Engineer: The target is a cytosolic Bacillus protein: MTLGQKFKRFMSNHTETSDEHLLPELKSHYYNSTNAQVFQALEAMLFGHASYQVTSVSAERGEISANITMPKKAFLVATVISIRPFETAVDFNVTTETALPTDFGYSEKTVFSLYDELDKQLPRIDRS
The starting design is a 66-residue minibinder: SDKEAKAYVKALFEALGMSGEFISERQLDLFMELARDPENREKLREAFSKNEKLREAFERFLKALD

Here is the predicted structure of the unmutated complex.
Amino acid sequence: MTLGQKFKRFMSNHTETSDEHLLPELKSHYYNSTNAQVFQALEAMLFGHASYQVTSVSAERGEISANITMPKKAFLVATVISIRPFETAVDFNVTTETALPTDFGYSEKTVFSLYDELDKQLPRIDRS
Amino acid sequence: SDKEAKAYVKALFEALGMSGEFISERQLDLFMELARDPENREKLREAFSKNEKLREAFERFLKALD
């Protein structure tokens, strides 16, 4: 990464994942699981986490929203997308609640933690 | 020194209500790298100027870095 790209990454309060993400560690994770299995695991993870307050659940949209209350307030949207019966992706979108021009990597670290935990619960497909 | 400068950043985070344990060493190293580059240093200074405590802490951090 150039210094200009590193600056833009640093000066952000928002992290989202996608298949097209420039950073390998922020590309979407895929699981050898059905939509329902992945959604259920995601739901259990978010409802079971003391620092998260789930605000919306839509199995129809494959979407769960939560407020993160600690250590820093943030907003999370998790999305489950199946491309085949046993090939299901999860994407995360985390925005830190801050008046500062940067969250010093908090939203990014949160995404990494969520994927690390989810990868332990579901059979991850290595697509990269 | 780098050690003194990193200490200022951690103190800044805690003063702004963020726990220092949630700052990754990777992000701290990135911040140090950006602050050493003259162009990015000025961008950081401008971005942090909106908050008086942040501006003062950043200037002290820069003195420690140099």
How does it sit?

Analyst: The structures are computer models, and every effect on binding is predicted from them rather than measured. The binder's second and third helices cover target helix residues L3, K6, F7 and F10, with a salt bridge from binder E33 to K6. Binder F13, L16, F31, F48 and L54 meet the target loop spanning L100 to F104.

Engineer: What does N40→Y do in the binder's third helix?

Analyst: The modelled interface improves, making this mutant the running best. Asparagine touches only target F7. Tyrosine also reaches L3 and G4 and hydrogen-bonds to the G4 backbone, so its ring and hydroxyl both seem useful.

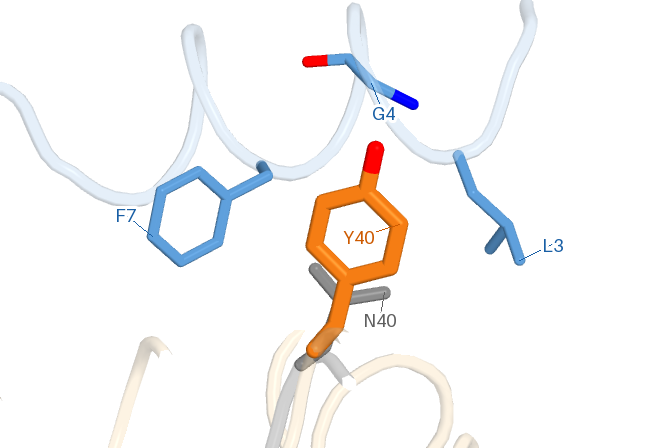
N40→Y beside target L3, G4 and F7, with the old side chain gray, the new one orange and target residues blue. In every panel, a dashed line is a polar contact in that particular model; the text counts only contacts that most of the models share.

Engineer: And Q27→F, in the second helix?

Analyst: It is predicted to bind far more tightly, and is kept. Glutamine rests on target F104 and G105, while phenylalanine adds R9, F10 and E108. The ring probably bridges the aromatic residues of the target's helix and loop.

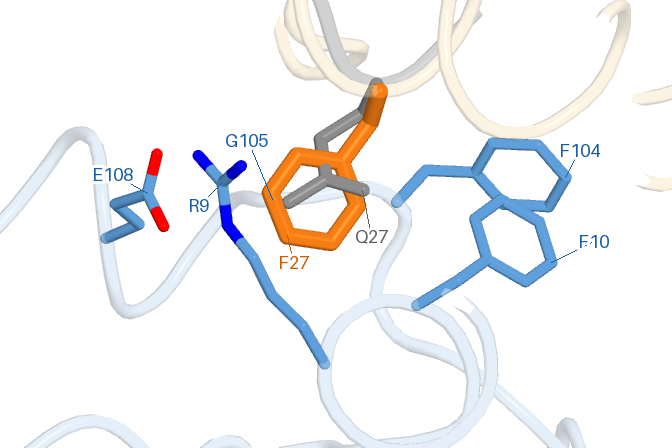
Q27→F with target R9, F10, F104, G105 and E108.

Engineer: What about A47→M, in the third helix?

Analyst: The calculation disfavors it, so alanine stays. Methionine keeps alanine's contact with target M11 and adds P101, but binder V9, I23 and F31 lose target F104. The extra bulk may disturb neighboring packing.

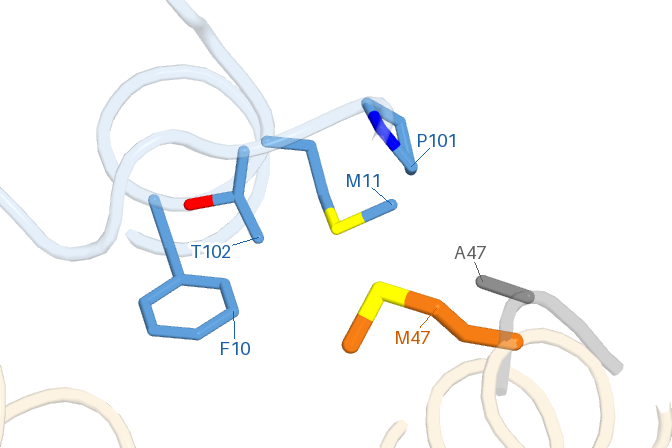
A47→M near target M11 and P101.

Engineer: How does F27→N fare?

Analyst: The modelled interaction gets weaker. Asparagine retains target F104 and G105 but loses R9, F10 and E108, apparently too short and polar to replace the ring.

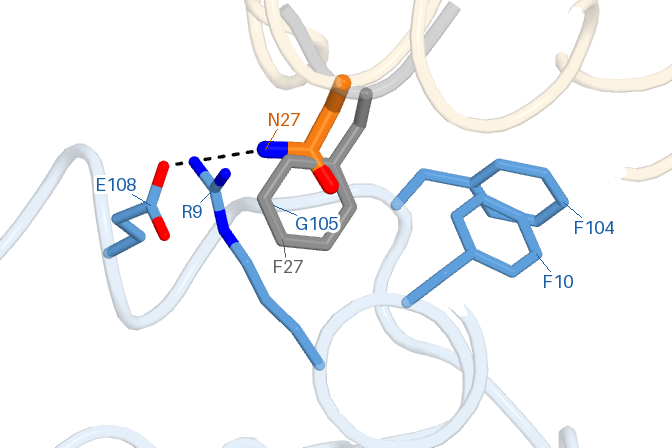
F27→N with target R9, F10, F104 and E108.

Engineer: And E21→Y together with F27→Y?

Analyst: The pair is predicted to be tolerated, with no clear change, so the running best stands. Binder loop residue 21 still bonds to target K109 through its backbone, which needs no particular side chain. Y27 keeps the ring's packing and adds hydrogen bonds to target E108 and the R9 backbone, perhaps only repaying the cost of taking its hydroxyl out of water.

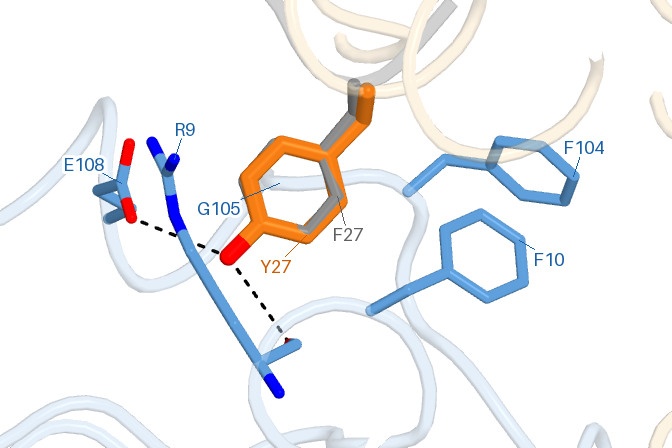
F27→Y with target R9, F10, F104 and E108.

Engineer: What about L16→Y, in the first helix?

Analyst: Predicted binding is about the same, and the substitution is not adopted. In the running best, leucine has no steady target contact. Tyrosine reaches target L100, but binder F22 loses target Y106, possibly an even trade.

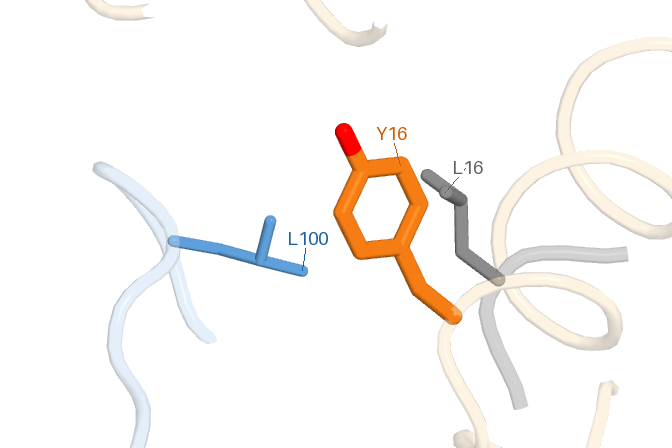
L16→Y beside target L100.

Engineer: And L16→Y with M18→L in the adjoining loop?

Analyst: This mutant is favored by the calculation and becomes the running best. Where methionine grazes target L100 and D103, leucine settles against K72 and Y106. Binder Y16 now lies against target K72, L100, D103 and F104, with a hydrogen bond to T98 and a backbone hydrogen bond to K72. Since tyrosine alone changes little, L18 may help seat it, though leucine alone is untested.

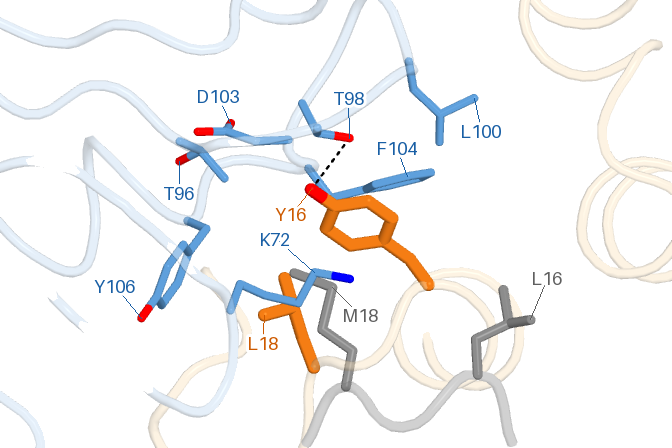
L16→Y and M18→L with target K72, T98, L100, F104 and Y106, the old binder laid onto the new pose.

Engineer: What does L54→M do in the fourth helix?

Analyst: The modelled interface deteriorates, so it is set aside. Leucine touches target L100 and F104, whereas methionine here holds only L100. Losing the aromatic contact may be the cost.

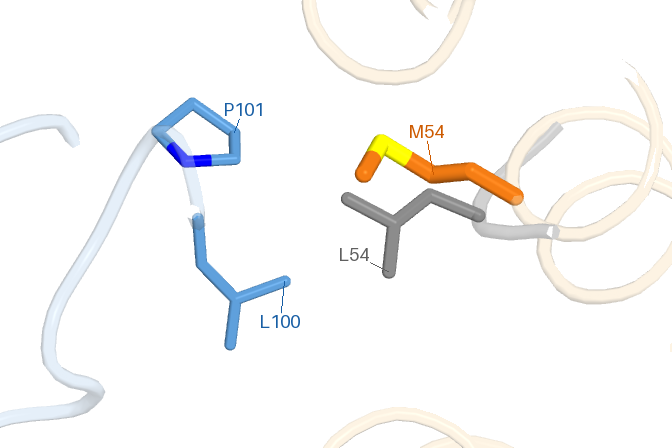
L54→M near target L100 and P101, the old binder laid onto the new pose.

Engineer: And Y16→G?

Analyst: It is predicted to be very damaging. Glycine gives up tyrosine's hydrogen bonds and only brushes target K72, L100 and F104. Its flexibility may also loosen the binder's helix.

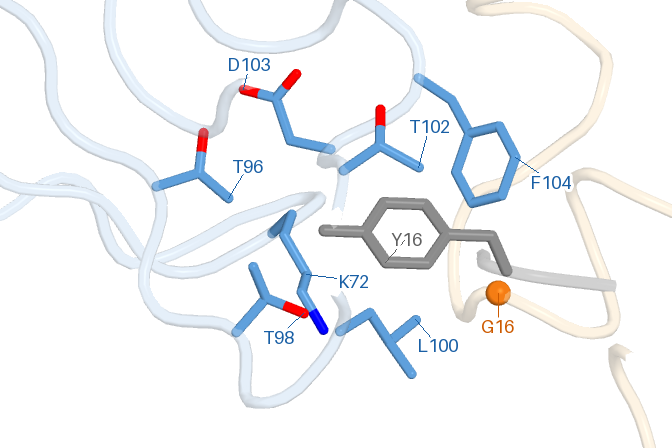
Y16→G with target K72, T98, L100 and F104.

Engineer: What about F27→V with F31→D?

Analyst: The modelled interaction gets much weaker. Valine keeps target F10, F104 and G105 but misses R9 and E108. Aspartate still meets target F10, putting a charge where two rings had packed. Either substitution could be responsible.

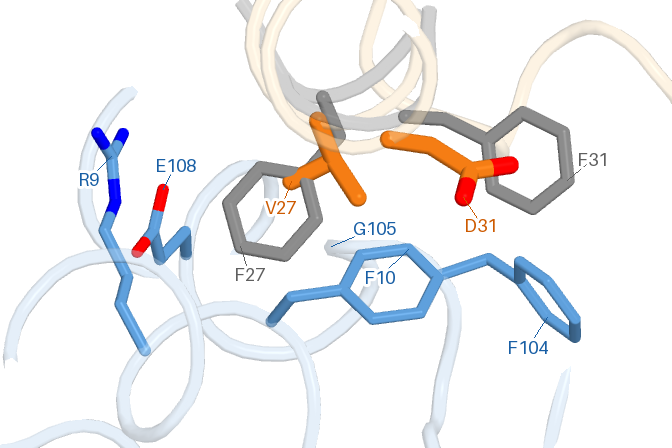
F27→V and F31→D with target R9, F10, F104 and E108.

Engineer: And F13→V with Y16→E?

Analyst: This mutant is predicted to bind more weakly. Valine preserves the contact with target F104, but glutamate keeps only L100 among tyrosine's partners. A negative charge near target D103 may be unwelcome, although the two substitutions' effects cannot be separated.

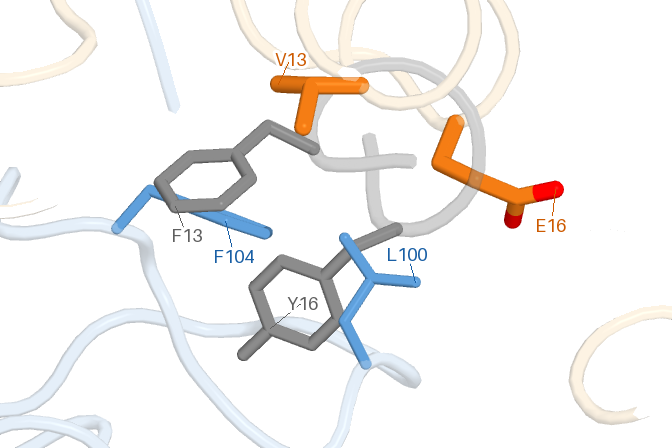
F13→V and Y16→E near target L100 and F104, the old binder laid onto the new pose.

Engineer: How do the loop substitutions G17→W and S24→R fare?

Analyst: The calculation strongly disfavors them. Unlike glycine, tryptophan spreads over target K72, T96, T98, L100 and D103, but binder Y16 loses K72, suggesting competition for space. Arginine trades serine's contact with target K109 for G105, F112 and a salt bridge to E108, yet approaches the positive R9. Crowding or repulsion may outweigh the added contacts.

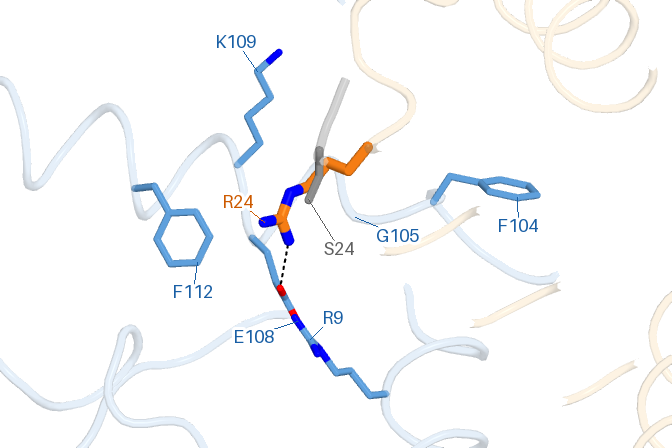
S24→R with target R9, E108, K109 and F112.

Engineer: What about R26→V with K43→D?

Analyst: The modelled interface deteriorates sharply. Valine removes a positive charge near target R9, but also arginine's salt bridge to E25 and packing on F112. Aspartate, like lysine, touches target F7, though with less hydrocarbon to offer, and binder Y40 loses its bond to target G4. Both substitutions may contribute.

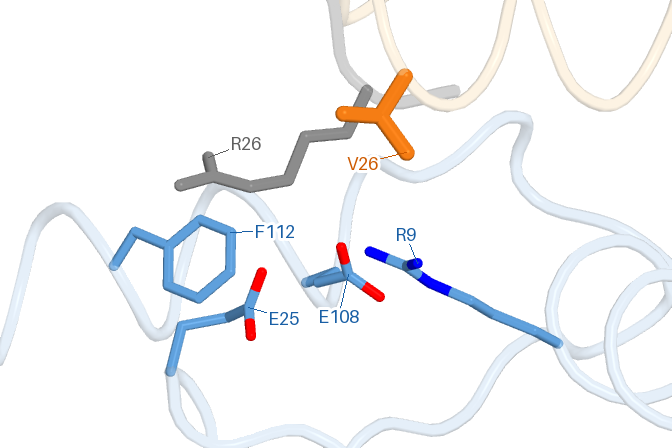
R26→V with target R9, E25 and F112.

Engineer: And Y16→G with F27→L?

Analyst: Predicted binding is far weaker. Leucine keeps the ring's target partners except E108, while glycine again loses tyrosine's packing and bonds. Y16→G alone is already very damaging in the calculation, so this says little about leucine.

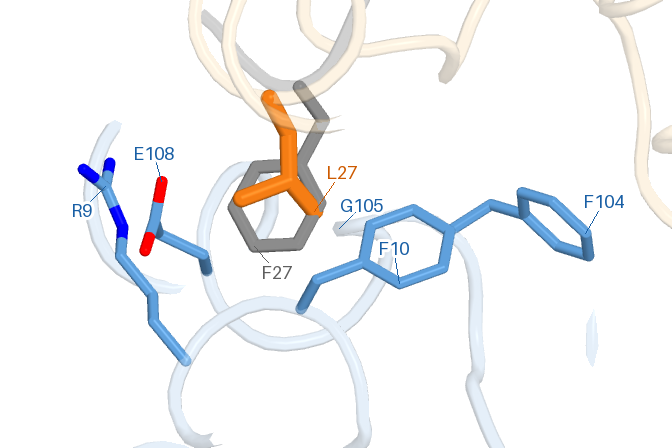
F27→L with target R9, F10, F104 and E108.

Engineer: What does E21→Y do by itself?

Analyst: It is disfavored by the calculation. Glutamate now hardly meets target K109. Tyrosine reaches target F104, but binder L12 and L54 lose that residue, and binder F22 loses target P71. The new contact seems to displace existing ones.

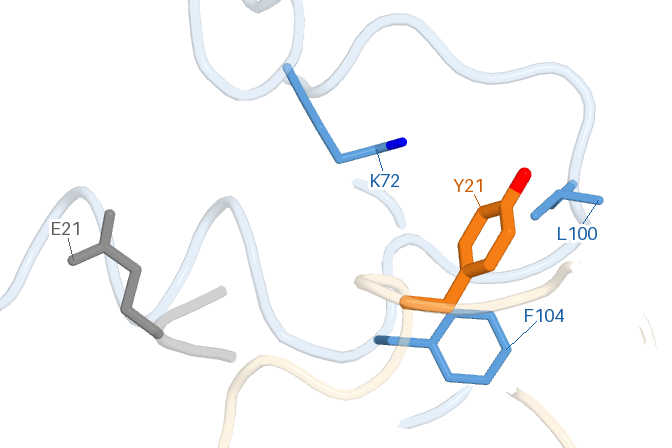
E21→Y with target K72, L100 and F104, the old binder laid onto the new pose.

Engineer: And Y16→G with F27→Q?

Analyst: The pair is predicted to be highly damaging. Glycine only skims target L100 and F104. Glutamine touches target G105 and hydrogen-bonds to E108, but loses R9, F10 and F104. A polar bond apparently cannot make up for the missing rings.

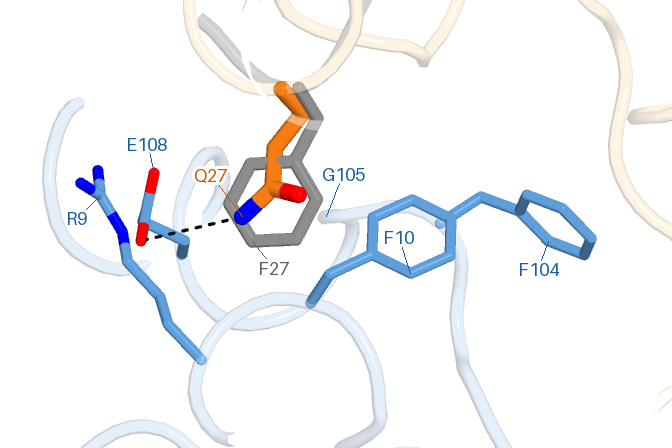
F27→Q with target R9, F10, F104 and E108.

Engineer: What about L28→V with L54→M?

Analyst: The modelled interaction gets stronger, and both are kept. Binder residue 28, in the second helix, has no steady target contact before or after. Methionine touches target L100 and F104, as leucine does. Because L54→M alone is disfavored, V28 appears to matter, perhaps through the binder's internal packing, but the contacts do not explain the gain.

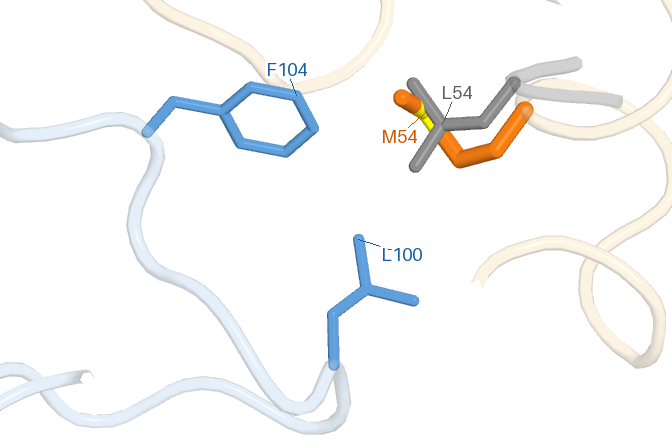
L54→M beside target L100 and F104.

Engineer: Which design is best overall?

Analyst: That last mutant, which carries L16→Y, M18→L, Q27→F, L28→V, N40→Y and L54→M. Its interface is modelled with confidence, and it is predicted to bind far more tightly than the start: SDKEAKAYVKALFEAYGLSGEFISERFVDLFMELARDPEYREKLREAFSKNEKMREAFERFLKALD

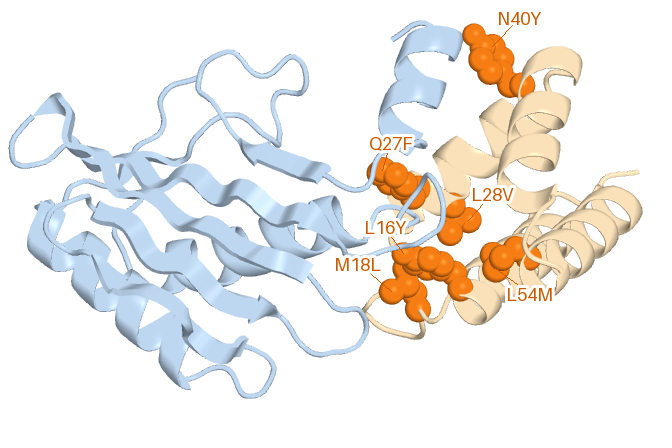
The final complex, with the target pale blue, the binder pale orange and side chains that differ from the start as orange spheres.

Engineer: So what does this target want from a binder?

Analyst: The predictions favor aromatic and hydrophobic packing around target F10 and F104. On the binder, that means phenylalanine or tyrosine at 27, tyrosine at 16 paired with leucine at 18, and tyrosine at 40 against target L3, G4 and F7. They prefer alanine to methionine at 47, and favor methionine at 54 only alongside V28. Keeping binder F13, R26, F31 and K43 looks prudent, though that evidence comes from paired substitutions. They argue against glycine at 16, small polar residues at 27, and probably acidic residues on the hydrophobic patch or bulky loop residues that gain contacts at their neighbors' expense.